The starting design is a 78-residue helical minibinder against a fungal STE-domain-containing protein.

Target: MENKTQTPLKTLDELNFFLSNAPKNWKTGDVIKRFQIYEHEYISCVYWENQHFITGTDIVKALTFRFKIQGHEIKNVKKFEEGIFSDLRNLKPGIDSSLEEPKSPFLELLYKHKCIRTQKKQKVFFWYSVPYDRLYQVKKKKVYVYKQYIYINYYIVFVFFFLY

Starting design: MTKKEFIDELAELLRNIASETDDEKQFEYLQKFFDVIVENIGLGSMEILFKLFDKVFEIVEDGDTEGLEEFIKELESQ

The two are predicted to dock like this:
């Protein structure tokens, strides 16, 4: 029987610990550390040229996981993902990310380890440059503020029709 | 403003709210959407206005834009 709700294999505390500590205690030659959030779904920390990286897809996975564990439903996953990628544009190449040309050696490594599905031109983000808490709070606050605004206008319309 | 102009403007604002990925710009469209409704409240019916509110809520809370163009078409045909 199809299960529409995936069962989390990790807690939020375990995710936060991985995000904070994944680059620590690597042996020479280690390339990747994986954190499994659902059956067949992973977040990868990837070592490349003396730095640790995460893909945009995996940032989306981390934020989506946090949203779901905190009880938020995401009906339109594509729109949610597009919103996060838009927010990630503020993470600039050379400072917060590496902008990789198609089929660069780094993209070939990521593809080999199944961290990306295509080798088109894309950013790969420095591990510690991603502001997970800020990205999460901005999306959470947006929902709250928009709901309050909608409710106020519901009230105005209701009063108009029931008093006049 | 005519009823047709009212519906046309709200439909365009719904499309802008649904497609906008920048949070500040999306909120500006949301504000204008409700400003148009409140300033022209006599051009709407309670049924139509609450359907509009429900649609905006779906777009904002869940990012649910499925069926938006069908909803707009139905709204324009009333």
């Amino acid at each position: 029987m199809e299960n529409k709700t995936q069962t989390p294999l990790k807690t939020l505390d375990e995710l936060n610990f991985f995000l904070s500590n994944a680059p620590k205690n690597w042996k020479t030659g280690d390339v990747i550390k994986r954190f499994q959030i659902y059956e067949h779904e992973y977040i990868s920390c990837v070592y490349w040229e003396n730095q640790h990286f995460i893909t945009g897809t995996d940032i989306v996975k981390a934020l989506t996981f946090r949203f779901k564990i905190q009880g938020h439903e995401i009906k339109n996953v594509k729109k949610f993902e597009e919103g996060i990628f838009s927010d990630l544009r503020n993470l600039k190449p050379g400072i917060d990310s590496s902008l990789e040309e198609p089929k660069s050696p780094f993209l070939e490594l990521l593809y080999k380890h199944k961290c990306i599905r295509t080798q088109k031109k894309q950013k790969v983000f420095f591990w510690y440059s991603v502001p997970y808490d800020r990205l999460y709070q901005v999306k959470k606050k947006k929902v709250y503020v928009y709901k309050q605004y909608i409710y106020i206008n519901y009230y105005i319309v209701f009063v108009f029709f029931f008093l006049y | 403003m005519t009823k047709k102009e009212f519906i046309d403007e709200l439909a365009e604002l719904l499309r802008n709210i649904a497609s906008e990925t920048d949070d500040e710009k999306q909120f500006e469209y949301l504000q204008k959407f409700f400003d148009v409704i409140v300033e022209n409240i006599g051009l709407g019916s309670m049924e139509i206005l609450f359907k509009l509110f429900d649609k905006v809520f779906e777009i904002v809370e869940d990012g649910d834009t499925e069926g938006l163009e069908e909803f707009i078409k139905e709204l324009e045909s009333q």

Binder helices 2 and 3 lie along a largely hydrophobic, helical stretch of the target from Y146 to F162. Nearby, acidic binder residues pair with the target's K75, K139, K142 and K147. All structures and outcomes here come from computational prediction, so real binding may differ. Each mutant is built on, and compared with, the best design so far, called the working design.

## F57L

Problem: Is F57L, in binder helix 3, positive, negative or null for predicted affinity?

Solution: Positive, most likely. F57 lies against the target's K147, I150 and Y151, while the smaller leucine keeps only K147. Binder L30 and V60 now reach I150, which suggests that removing the ring lets its neighbors settle closer. This mutant becomes the working design.

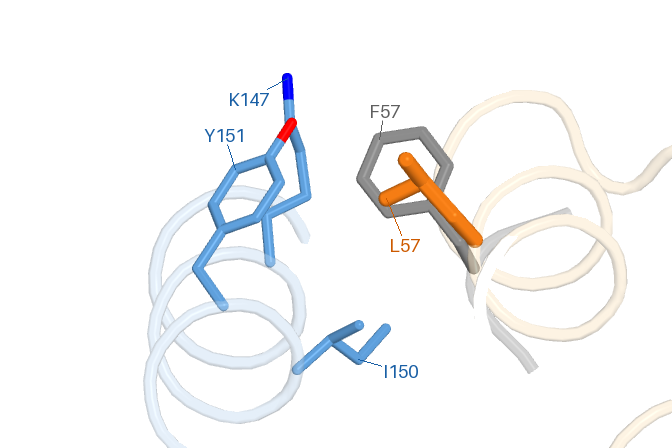
F57L beside target K147, I150 and Y151, with the old side chain gray, the new one orange and target residues blue. Only one of the repeated predictions is pictured each time, with dashes for its possible hydrogen bonds; only those that persist from model to model count as bonds in the text.

## V56M

Problem: Does V56M, in helix 3, leave predicted binding intact?

Solution: No, it is predicted to impair binding. Both side chains touch the target's I150, but the surrounding contacts shuffle: binder L57 trades K147 for I150, and I41 loses V157. The longer methionine may crowd a spot that valine already fills. V56 stays.

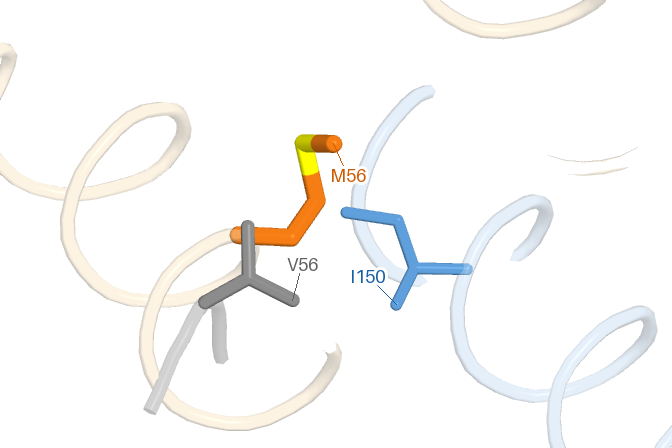
V56M with target I150.

## F50K

Problem: What does F50K, in helix 3, do to affinity for the target?

Solution: It leaves predicted affinity about the same. F50 covers the target's Y154, V157 and F158, whereas lysine only grazes Y154. Binder I37, V38 and M46 pick up hydrophobic contacts, perhaps making up the loss. The mutation is not kept.

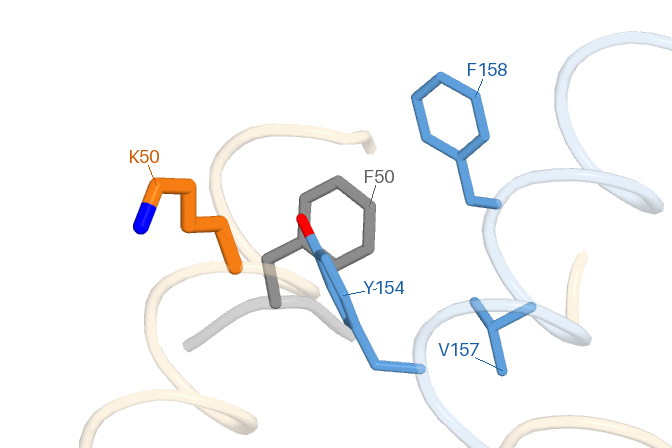
F50K with target Y154, V157 and F158.

## S45Q

Problem: How would you rate S45Q, in the loop before helix 3?

Solution: Null for predicted affinity. Serine and glutamine both merely brush the target's F161, so the extra length finds little use. A salt bridge appears elsewhere, between binder D64 and target K75, without a clear benefit. S45 stays.

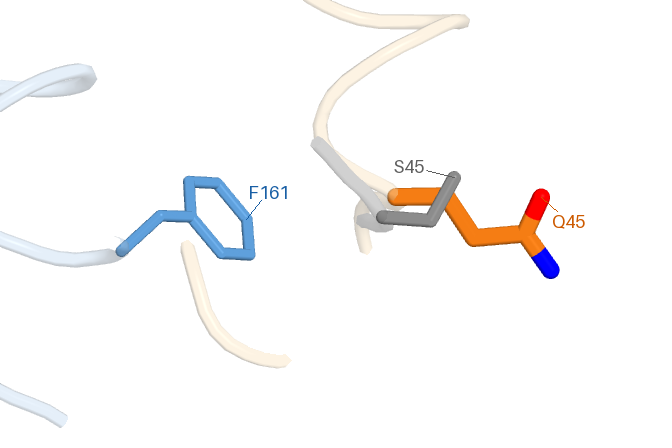
S45Q with target F161.

## F34I and V60I

Problem: Does binding survive F34I in helix 2 together with V60I in helix 3?

Solution: Yes, the prediction is essentially untouched. I34 retains the target's Y149 and N153 but loses I150, while I60 meets Y146 and I150 just as valine does. Both positions remain hydrophobic, which may explain the tolerance. Neither mutation is carried forward.

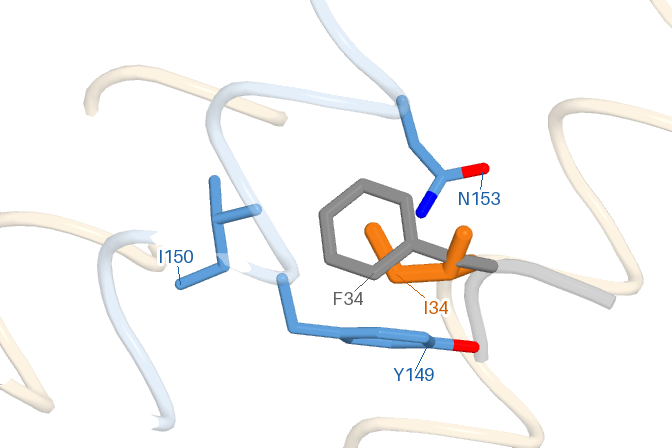
F34I with target Y149, I150 and N153.

## I59E and D64E

Problem: What happens to affinity with I59E in helix 3 and D64E in the following loop?

Solution: Little change is predicted. E59 turns a glancing contact with the target's K79 into a salt bridge, and E64 rests against target K75, where D64 has no steady contact. Exposed charge pairs compete with water, which may be why they add so little. The working design stands.

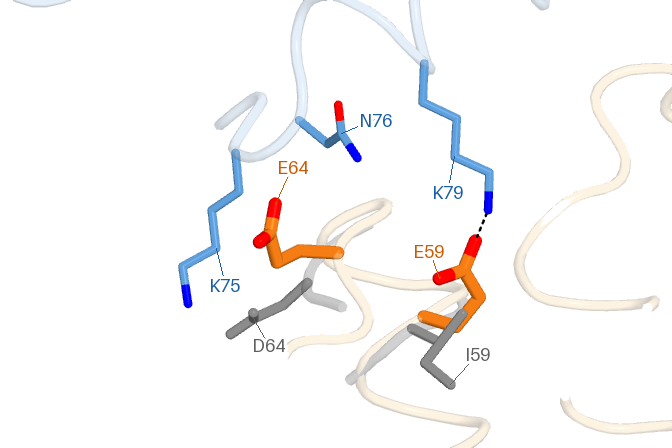
I59E and D64E with target K75, N76 and K79.

## I37W

Problem: Is I37W, in helix 2, positive, negative or null?

Solution: Negative for predicted affinity. I37 only skims the target's V157, and with tryptophan the model cannot place the binder reliably. The bulky ring may not fit, though there are no dependable contacts to confirm this. I37 stays.

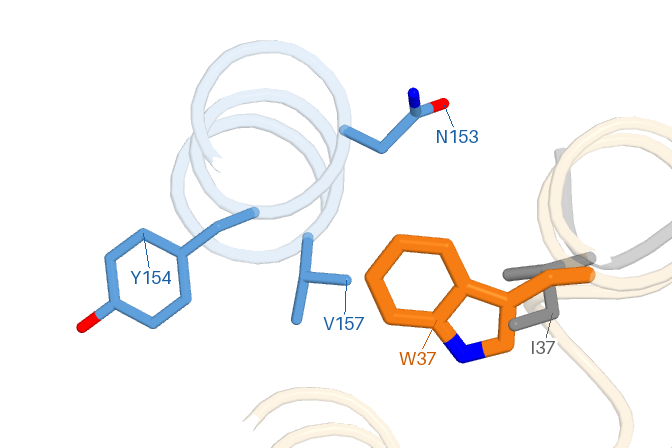
I37W with target N153, Y154 and V157.

## I41P, F50Q and L57Y

Problem: Is binding preserved with I41P in helix 2 plus F50Q and L57Y in helix 3?

Solution: No, it is expected to weaken. P41 keeps the target's F161 but loses V157 and F160. Q50 hydrogen-bonds to target Y154 while giving up V157 and F158, and Y57 adds I150 to its K147 contact. Thinner hydrophobic cover and a helix-distorting proline are plausible causes, but the mutations cannot be separated. All are dropped.

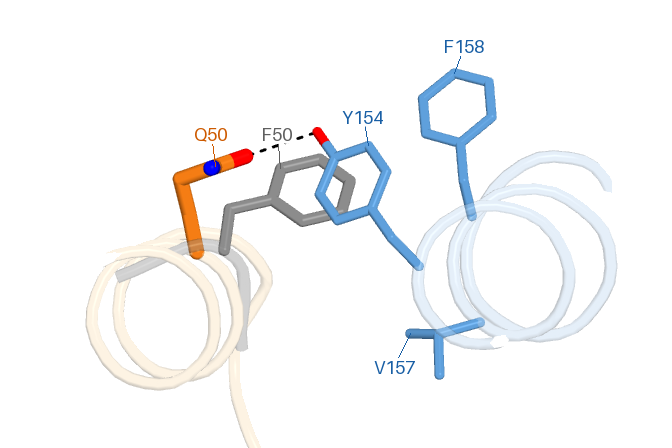
F50Q with target Y154, V157 and F158.

## F50N

Problem: What does F50N alone do to affinity?

Solution: Predicted affinity holds about level. Asparagine touches and hydrogen-bonds to the target's Y154 but loses V157 and F158, while binder I37 and V38 gain V157 and F160 respectively. As with lysine, neighbors seem to compensate for the missing ring. F50 stays.

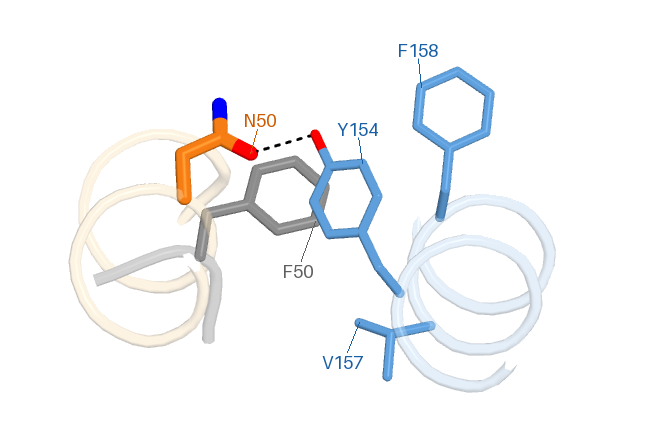
F50N with target Y154, V157 and F158.

## F27I

Problem: How does F27I, in helix 2, rate for affinity?

Solution: Negative, according to the prediction. F27 lies against the target's Y146 and Y149, and with isoleucine the binding arrangement becomes uncertain. A flat ring probably suits these tyrosines better than a short, branched side chain does. F27 stays.

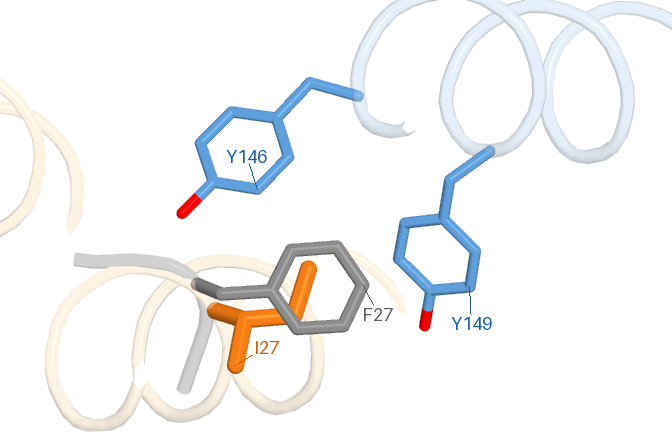
F27I with target Y146 and Y149.

## E58Q, D62S and K73E

Problem: Do E58Q and D62S in helix 3, with K73E in helix 4, leave binding intact?

Solution: Yes, and they are predicted to improve it. S62 gives up aspartate's salt bridge to the target's K75, but stays against that residue, forms a backbone hydrogen bond with it and reaches target E73. Binder positions 58 and 73 make no steady target contact before or after. A small, neutral serine may fit this target loop better, though the credit belongs to the whole set. This mutant becomes the working design.

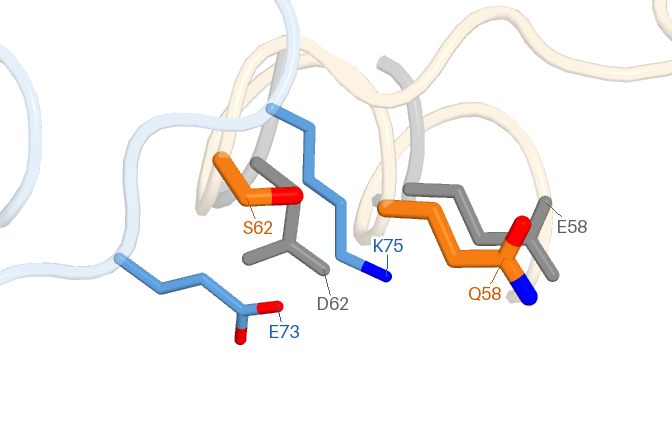
D62S and E58Q with target E73 and K75.

## Q26D, F27Y and L49N

Problem: What do Q26D and F27Y in helix 2, with L49N in helix 3, do to affinity?

Solution: They lower predicted affinity sharply. In the working design, Q26 meets the target's K142 and Y146, F27 meets Y146 and Y149, and L49 meets V157 and F161. The mutant has no trustworthy placement on the target. Disturbing both ends of the interface may be too much, but no single mutation can be blamed. None is kept.

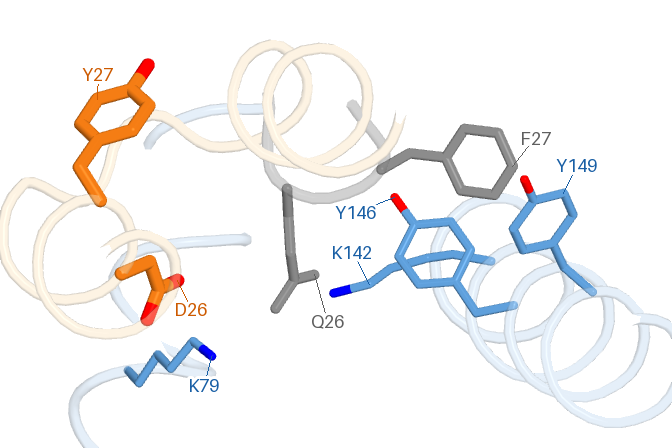
Q26D and F27Y, laid onto the earlier design's pose, with target K79, K142, Y146 and Y149.

## M46P and T65D

Problem: Are M46P, at the start of helix 3, and T65D, in the loop after it, together positive, negative or null?

Solution: Positive for predicted affinity. P46 keeps the target's F161 and exchanges F158 for F162, which binder F50 also reaches. D65 hydrogen-bonds to target N76, which threonine hardly touches. Proline is usually comfortable in a helix's first turn and can sit well against aromatic rings, but either mutation could be responsible. Both join the working design.

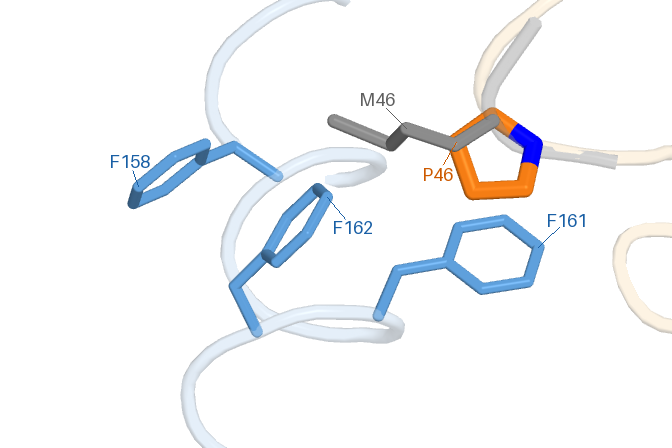
M46P with target F158, F161 and F162.

## Q26R

Problem: Does Q26R, in helix 2, preserve binding?

Solution: No, weaker binding is predicted. Arginine keeps the target's Y146 but loses glutamine's hydrogen bond to K142. Binder D23 gains contact with Y146, while I17 loses a backbone hydrogen bond to target K79. A positive charge is probably unwelcome near these lysines. Q26 stays.

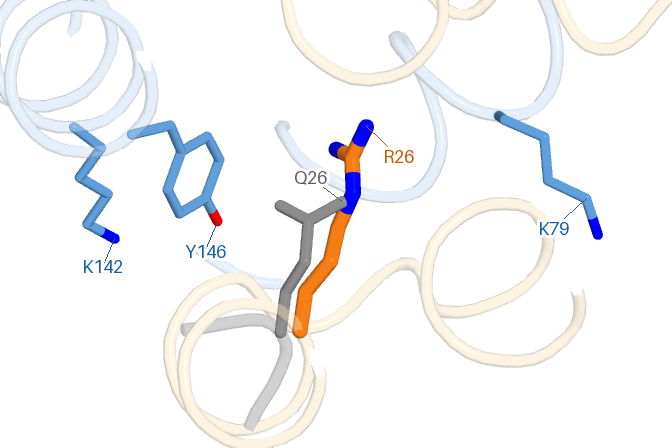
Q26R with target K79, K142 and Y146.

## Q26E

Problem: What does Q26E do to affinity for the target?

Solution: It raises predicted affinity. Glutamate keeps Y146 and forms salt bridges with the target's K79 and K142, where glutamine offers a hydrogen bond to K142. Elsewhere, binder T21 meets target K79 and D64 pairs with K75, although D65 loses its hydrogen bond to N76. The same reach with a complementary charge likely explains the gain. E26 enters the working design.

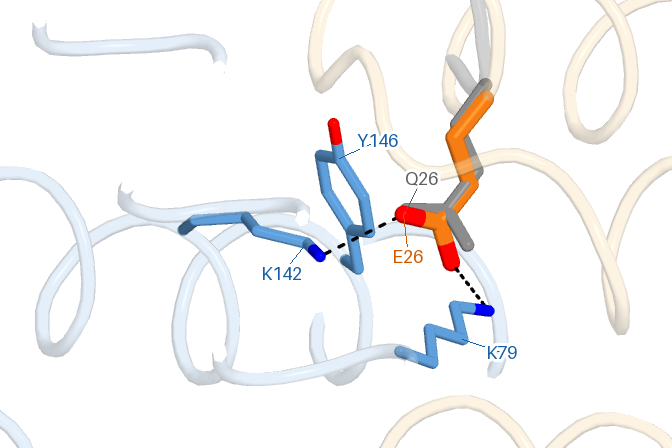
Q26E with target K79, K142 and Y146.

## F27P and I41P

Problem: How do F27P and I41P, both in helix 2, rate together?

Solution: Strongly negative for predicted affinity. P27 loses the target's Y149, and P41 loses V157 and F160. Binder D22, D23 and Q31 also lose their respective links to target S86, K139 and Y149. Proline lacks the backbone NH that helical hydrogen bonding needs, so the pair may distort helix 2 as well as thin its contacts. Both are dropped.

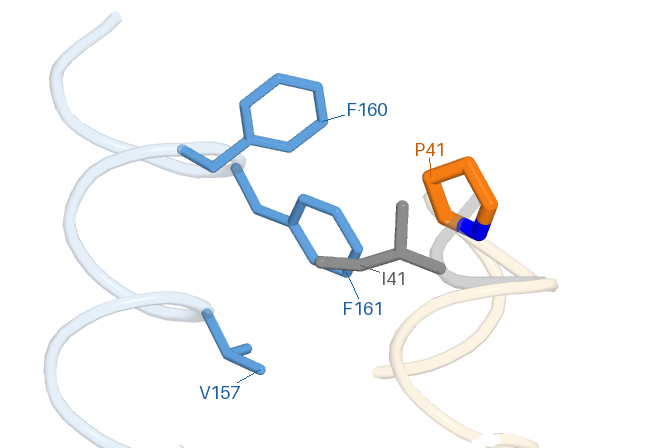
I41P with target V157, F160 and F161.

## What this target wants

The best design carries Q26E, M46P, F57L, E58Q, D62S, T65D and K73E. It is predicted to bind far better than the start, with a confidently modelled interface.

Final design: MTKKEFIDELAELLRNIASETDDEKEFEYLQKFFDVIVENIGLGSPEILFKLFDKVLQIVESGDDEGLEEFIEELESQ

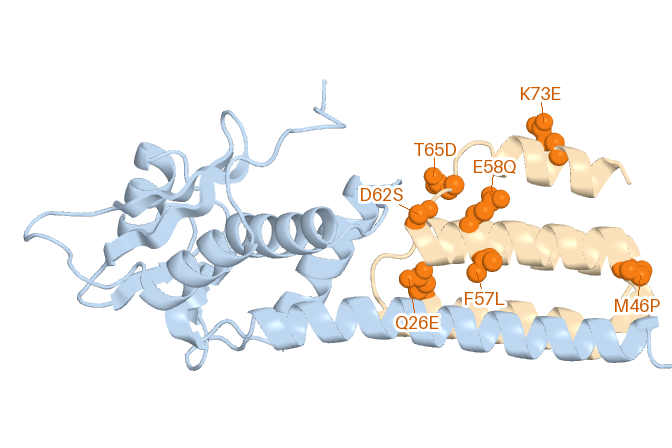
The final complex, with the target pale blue, the binder pale orange and side chains that differ from the start as orange spheres.

The predictions favor hydrophobic cover along the target's helical face. Binder F27, L30, F34, V56 and V60 cover the region of Y146, Y149 and I150, while I41, P46, L49, F50 and F53 cover Y154 through F162. Phenylalanine is preferred at 27, valine over methionine at 56, and leucine over phenylalanine at 57. Position 50 is more forgiving, accepting lysine or asparagine.

Around that face, the predictions favor acidic residues facing target lysines: E26 between K79 and K142, D23 by K139 and K142, and E61 by K147. Extra salt bridges do not always help, and S62, as part of a set, serves well at the target's K75 loop without one. The predictions argue against arginine at 26, tryptophan at 37 and combinations that put proline in helix 2.